Target: bacterial crossover junction endodeoxyribonuclease RuvC.

Target sequence: MRILGIDPGSLITGYGIVDGGGGKLVHVCDGSIATDSKKPIHERLGMIFDFLQVVLIDYIPDAVAIEDIFLAKNVKSAIMLGHARGVAILCAAKAGIPVFEYTPAKVKQSVVGYGNATKEQVQKMIKTLLKMPVVPKKDASDALAVAICHMHHYRHQTLVSRFTRYK

Starting minibinder sequence: HRALLEIRIPDRRDYERASAFLDRYLTELRGRGEVHAFMIHPENPRLPVLVIFRDRAAAERAARATKRALPKARVRITPLA

Modelled complex:
Amino acid sequence: MRILGIDPGSLITGYGIVDGGGGKLVHVCDGSIATDSKKPIHERLGMIFDFLQVVLIDYIPDAVAIEDIFLAKNVKSAIMLGHARGVAILCAAKAGIPVFEYTPAKVKQSVVGYGNATKEQVQKMIKTLLKMPVVPKKDASDALAVAICHMHHYRHQTLVSRFTRYK
Amino acid sequence: HRALLEIRIPDRRDYERASAFLDRYLTELRGRGEVHAFMIHPENPRLPVLVIFRDRAAAERAARATKRALPKARVRITPLA
């Protein structure tokens, strides 16, 4: 099972890929996509789409995981997040890859063990869980976190399925 | 008009240092309007760092600066529409 996590943002979009083979979490890659804030939004979104498409074609994940939107105080920030998120969902949909969404609290609980963890606590746990040499940058860490969250959900569903079928 | 710069780091031992340099450098160039977008992969040799420059001249300057800072890096410039 290979999962691409995406942390959408019009200025910076984070992504991270994990494998779940053999009951272990394995880091495959992580990175970020940055655009010039002075460019028109449609050009920025187009470049985000093109770069995400490169990632999808090269890694061929089985699923995409994205954090749910929770409303920010700033309406402009919420709208810009929605644009970047829509581009990421569209990119996955055009590739025929299923999309799964998780609340921020669900992601934190899945990675750290409680829903009100700090971002620093999440970043440190990502490094530990994935045996990374350094703590990944914030946007990539958030993307890896939602990917791990989906991997845990997938494993739980697989376990439950075995018991309901008498395994 | 626009140009795509591909930067590959062949030695895995250099990834952290190269990624840190490129992130700072490309962020600076983005702030100056020379870079429209970039994608960086600090720990993956399979995908290059990809950078969209406003023009070829900016891409050529960045490629030279990258080679000076990272002599083992491999760079390629492709013109875009």
């Amino acid at each position: 099972m290979r999962i691409l996590g995406i942390d959408p943002g019009s200025l910076i979009t984070g992504y991270g890929i994990v494998d779940g083979g053999g009951g272990k979490l394995v880091h495959v890659c992580d990175g970020s996509i940055a655009t010039d804030s002075k460019k028109p939004i449609h050009e920025r979104l187009g470049m985000i789409f093109d770069f995400l498409q490169v990632v999808l074609i090269d890694y061929i994940p089985d699923a995409v995981a994205i954090e749910d939107i929770f409303l920010a105080k700033n309406v402009k920030s919420a709208i810009m997040l929605g644009h970047a998120r829509g581009v990421a969902i569209l990119c996955a949909a055009k590739a025929g890859i299923p999309v799964f969404e998780y609340t921020p609290a669900k992601v934190k609980q899945s990675v750290v063990g409680y829903g009100n963890a700090t971002k620093e606590q999440v970043q440190k746990m990502i490094k530990t869980l994935l045996k990374m040499p350094v703590v990944p940058k914030k946007d990539a860490s958030d993307a890896l976190a939602v990917a791990i969250c989906h991997m845990h959900h997938y494993r739980h569903q697989t376990l439950v399925s075995r018991f309901t079928r008498y395994k | 008009h626009r140009a795509l710069l591909e930067i590959r780091i062949p030695d895995r031992r250099d990834y952290e240092r190269a990624s840190a340099f490129l992130d700072r450098y490309l962020t600076e160039l983005r702030g100056r309007g020379e870079v429209h977008a970039f994608m960086i992969h600090p720990e993956n040799p399979r995908l290059p760092v990809l950078v969209i420059f406003r023009d070829r001249a900016a891409a050529e300057r960045a490629a030279r600066a990258t080679k000076r800072a990272l002599p083992k890096a491999r760079v390629r410039i492709t013109p875009l529409a």

All structures and binding effects described here are computed predictions, not measurements.

## Mutant 1: D23W

D23, in the binder's first helix, forms a salt bridge with target K137. Swapping it for tryptophan is predicted to be beneficial, and this mutant replaces the starting design as the baseline. W23 lies against target I12, S32 and K137. The broad ring probably buries enough surface to outweigh the lost charge pair.

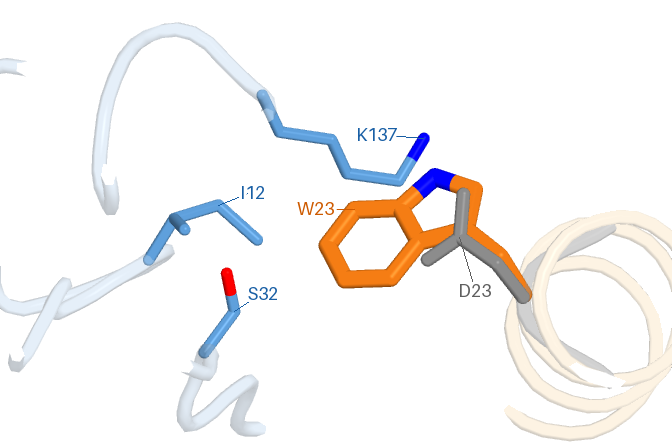
D23W with target I12, S32 and K137, showing the old side chain in gray, the new one in orange and target residues in blue. Dashes in these pictures mark polar contacts in a single prediction; only those that persist from model to model count as bonds in the text.

## Mutant 2: R46Y

Binder loop residue R46 hydrogen-bonds to the backbone of target D58 and sits near the like charge of target R2. With tyrosine here, predicted affinity falls sharply, so R46 stays. Y46 cannot be placed reliably, which leaves no new contacts to explain the drop.

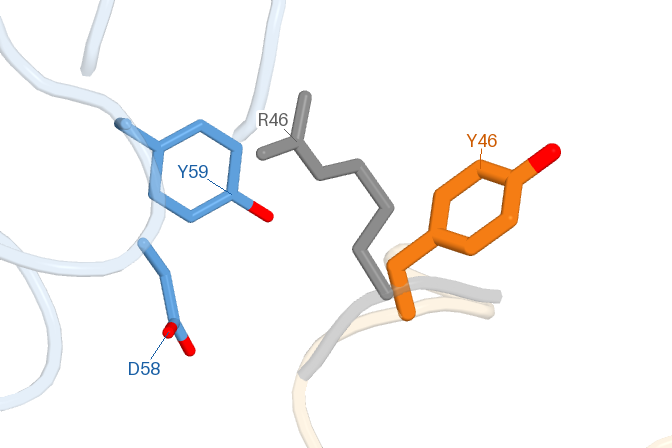
R46Y beside target D58 and Y59.

## Mutant 3: H41R

H41, on the binder's second strand, makes a hydrogen bond to target Y15. The arginine mutant is a much poorer predicted binder and is set aside. R41 rests against Y15 and forms a salt bridge with target D58, while binder E43 gains contact with target H27. The Y15 hydrogen bond is gone, however, suggesting that histidine's compact fit matters more than the added contacts.

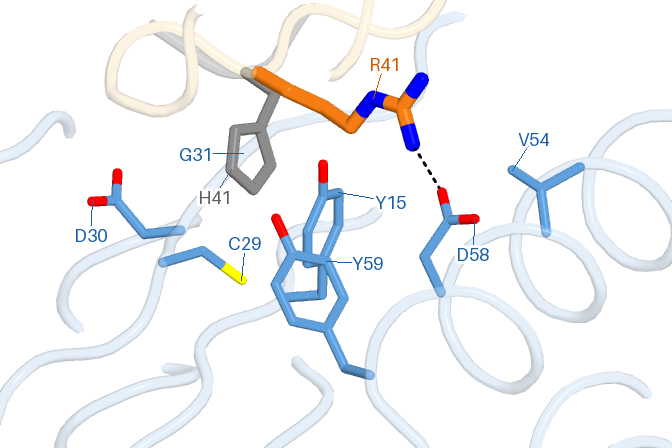
H41R with nearby target residues, including Y15, D58 and Y59.

## Mutant 4: R30M

In the binder's first helix, R30 leans on target T35 and D36. The predicted effect of methionine is positive, and the swap joins D23W in the baseline. M30 keeps both contacts and adds target A34, and binder G31 gains a backbone hydrogen bond to target K38. An uncharged, flexible side chain may settle more easily against this stretch of the target.

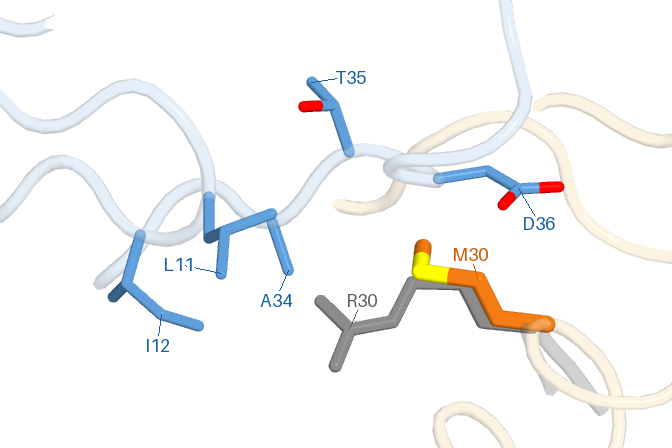
R30M and its target surroundings, including A34, T35 and D36.

## Mutant 5: P42G

P42, in the loop after the binder's second strand, only grazes target D30. Predicted affinity rises with glycine, and the swap is carried forward. G42 makes a backbone-to-backbone hydrogen bond with target D30. Proline lacks an amide hydrogen and restricts the chain, so replacing it plausibly lets the strand pairing extend. Nearby, binder R46 gains contact with target Y59, while binder N44 loses its contact with target C29 and its hydrogen bond to Y59.

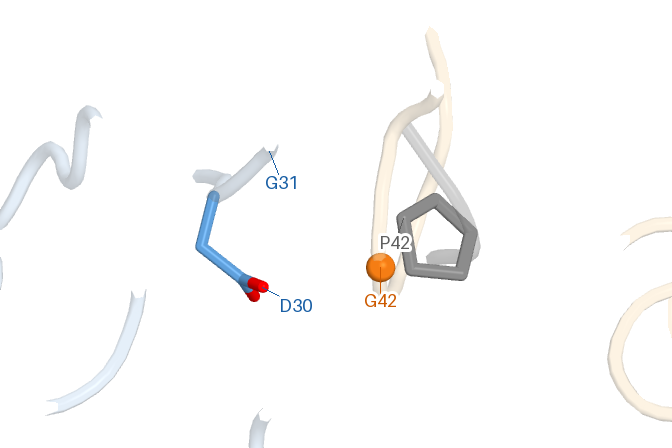
P42G next to target D30 and G31.

## Mutant 6: M39K

M39, on the binder's second strand, nestles among target Y15, I33, F51 and V55. Lysine is predicted to be strongly deleterious, and the baseline is unchanged. K39 reaches the same residues, but burying a charge in this hydrophobic patch is probably costly. Binder A37 also loses contact with target F51, and binder R46 loses its salt bridge with target D58, along with its proximity to target R2.

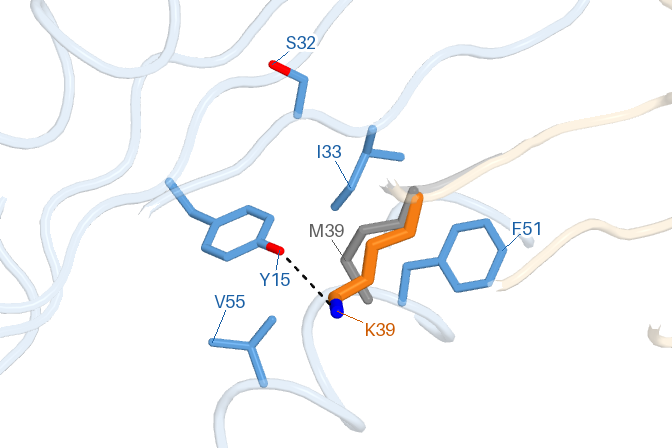
M39K among target Y15, S32, I33, F51 and V55.

## Mutant 7: I40L

Binder I40 pairs with target S32 through a backbone hydrogen bond. The swap to leucine is predicted to be neutral and is not kept. L40 makes the same bond, consistent with a position that works through its main chain.

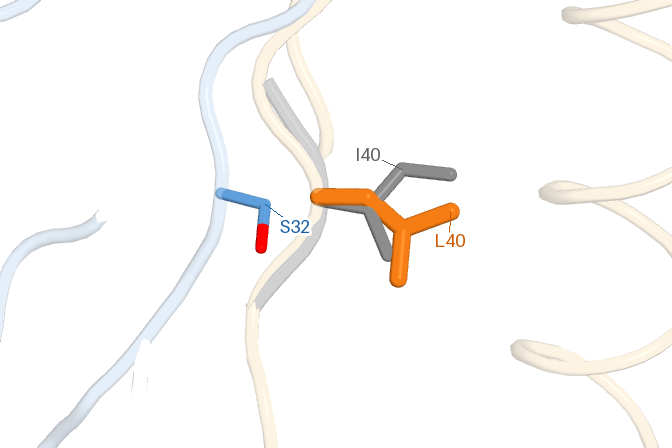
I40L opposite target S32.

## Mutant 8: A37L

The small side chain of A37, on the binder's second strand, tucks against target T35, M47 and F51. Leucine has a large negative predicted effect, so alanine remains. The modelled placement of L37 is too uncertain to assign contacts. One possibility is that a space suited to a methyl group cannot take a larger, branched side chain.

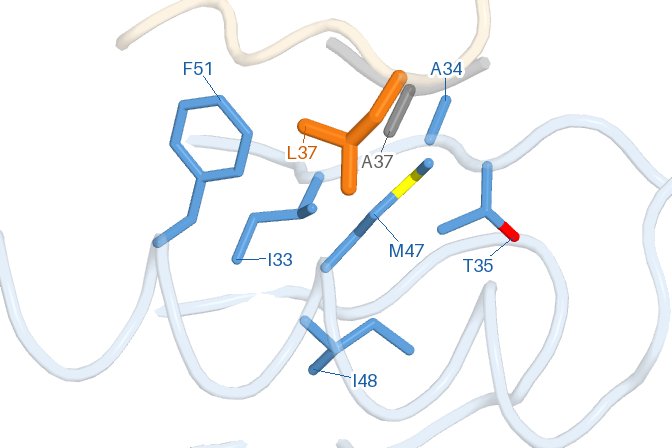
A37L with surrounding target residues, including T35, M47 and F51.

## Mutant 9: G31S

G31, in the binder's first helix, makes only slight contact with target K38. Predicted affinity holds about level with serine, and the baseline keeps glycine. S31 likewise just brushes K38, and binder E43 picks up a contact with target H27. Position 31 seems too peripheral for a small side chain to matter.

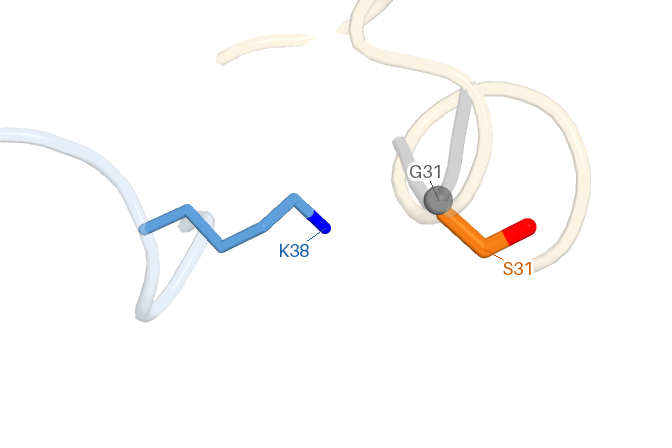
G31S near target K38.

## Mutant 10: H36D

Binder H36 shares a backbone hydrogen bond with target D36 and lies against target K39 and M47. Aspartate is predicted to be harmless but no help, and it is not adopted. The new residue preserves these contacts and adds a salt bridge with K39. That pair may gain little because both charges are already well solvated when apart.

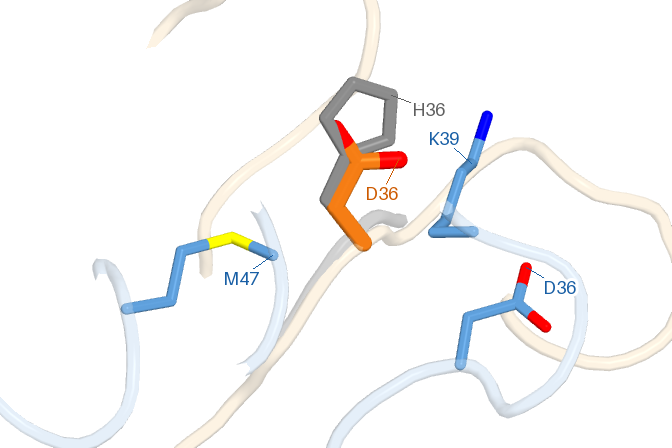
H36D with target D36, K39 and M47.

## Mutant 11: H36S

The same binder histidine, bonded to the backbone of target D36 and touching target K39 and M47, now becomes serine. The predicted effect is negligible, so H36 stays. S36 retains the backbone bond and the M47 contact but no longer reaches K39. Taken with H36D, this suggests that engaging K39 counts for little.

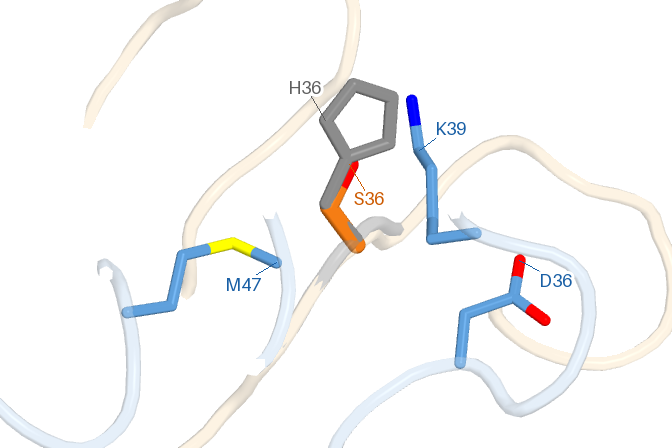
H36S alongside target D36, K39 and M47.

## Mutant 12: M39Q

Glutamine replaces binder M39, which contacts target Y15, I33, F51 and V55. The mutant is a poorer predicted binder and is dropped. Q39 still touches Y15, I33 and F51 and hydrogen-bonds to the F51 backbone, but it loses V55. The patch appears to prefer a nonpolar occupant, with a neutral amide costing less than lysine's charge.

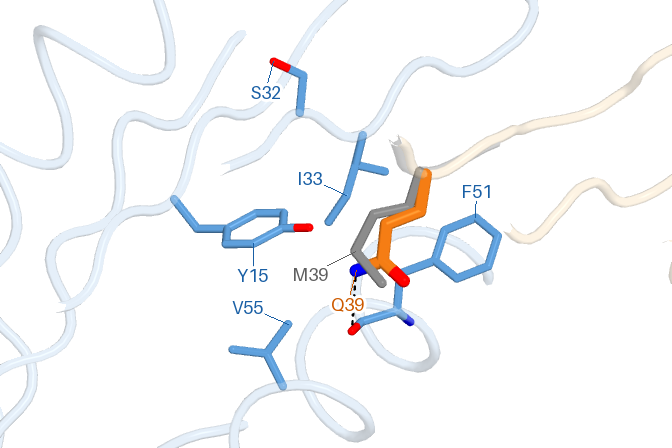
M39Q among target Y15, S32, I33, F51 and V55.

## Mutant 13: L50F

L50, on the binder's third strand, sits against target F51 and V54. Phenylalanine leaves predicted affinity about the same, and leucine is retained. F50 meets the same target residues, so the site apparently has room for a ring but offers it no new partner.

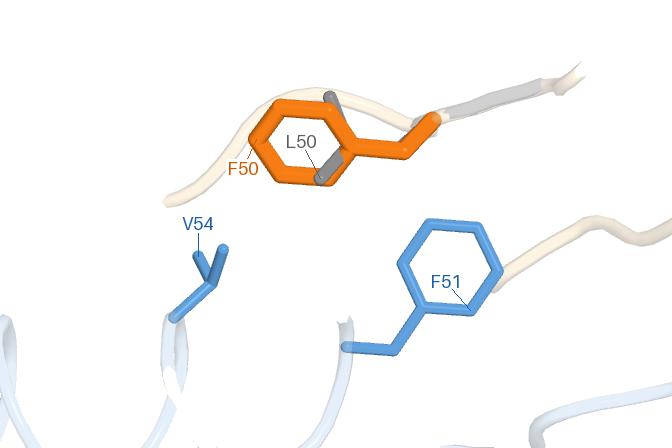
L50F beside target F51 and V54.

## Mutant 14: F38N

Binder F38 both rests on target A34 and pairs with its backbone. Asparagine is predicted to be neutral, leaving the baseline as it is. N38 gives up the packing but keeps the backbone hydrogen bond, which is probably this position's main contribution.

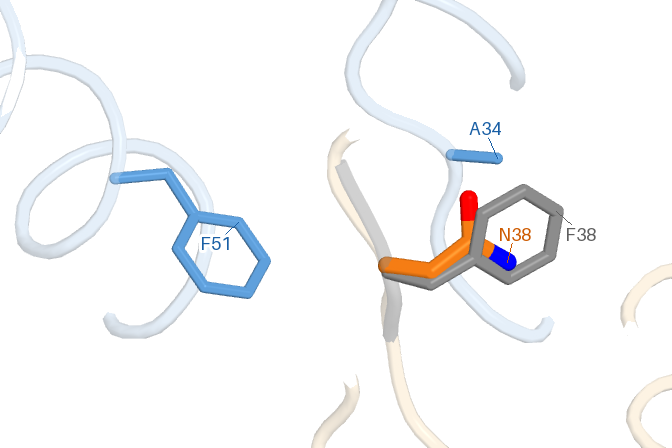
F38N with target A34 and F51.

## Mutant 15: G31N

Binder G31, in glancing contact with target K38, is swapped for asparagine. The mutant is neither a better nor a poorer predicted binder and is not carried forward. N31 hardly reaches K38 either, again suggesting a position at the rim of the interface.

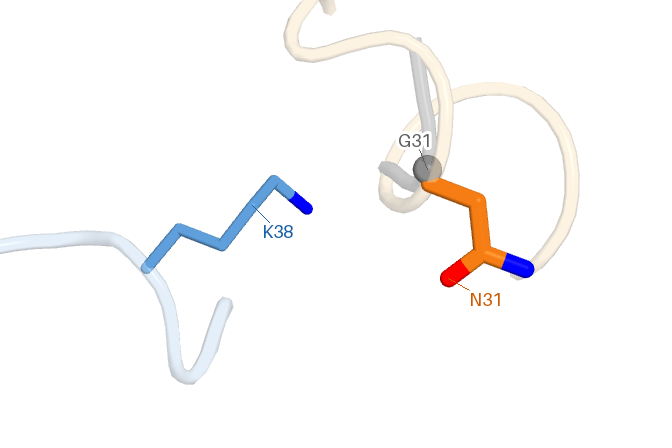
G31N near target K38.

## Mutant 16: I40S

Serine takes the place of binder I40, the backbone partner of target S32. Predicted affinity is essentially unchanged, and I40 stays. S40 keeps the pairing, while backbone hydrogen bonds appear between binder E43 and target D30 and between binder R46 and target Y59, without evident benefit. As with leucine, side-chain identity seems to matter little here.

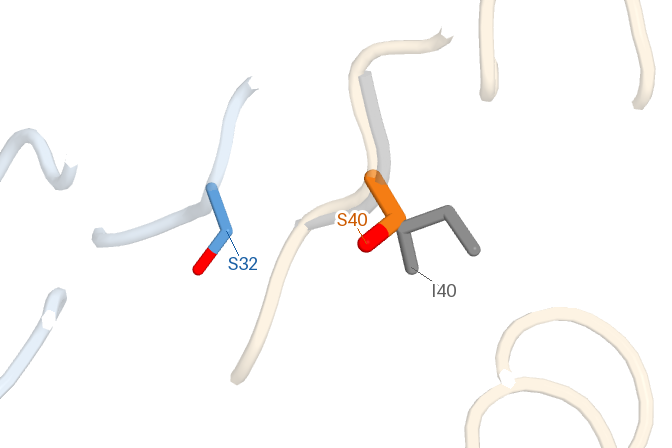
I40S opposite target S32.

## Final design

The best design in the series is D23W+R30M+P42G, a far better predicted binder than the start, with a confidently modelled interface.

Final sequence: HRALLEIRIPDRRDYERASAFLWRYLTELMGRGEVHAFMIHGENPRLPVLVIFRDRAAAERAARATKRALPKARVRITPLA

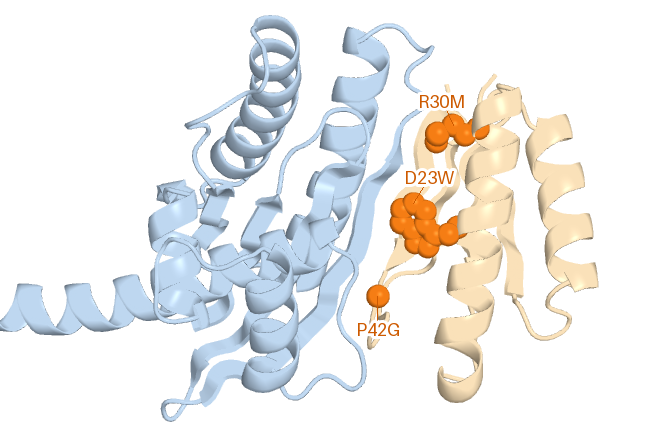
The final complex, with the target in pale blue, the binder in pale orange and side chains that differ from the start as orange spheres.

## What RuvC wants from a binder

The predictions favor a strand that pairs with the target's backbone, joining binder positions 36, 38, 40 and 42 to target D36, A34, S32 and D30, respectively. Positions 36, 38 and 40 tolerate the side chains tried, as does position 31 at the rim. At 42, glycine is preferred to proline.

Side chains matter more between the paired positions. The predictions favor a small residue at 37 against target M47 and F51, a nonpolar methionine at 39 among target Y15, I33, F51 and V55, and a histidine at 41 that hydrogen-bonds to Y15. Binder L47, L50 and I52 cover more of the hydrophobic surface, and arginine at 46, beside target D58, is much preferred to tyrosine. On the binder's first helix, tryptophan at 23 and methionine at 30 do better than the charged residues they replace.

The swaps to avoid, by these predictions, are added bulk at 37, polarity or charge at 39, arginine at 41 and tyrosine at 46. An extra salt bridge or hydrogen bond does not by itself ensure higher predicted affinity.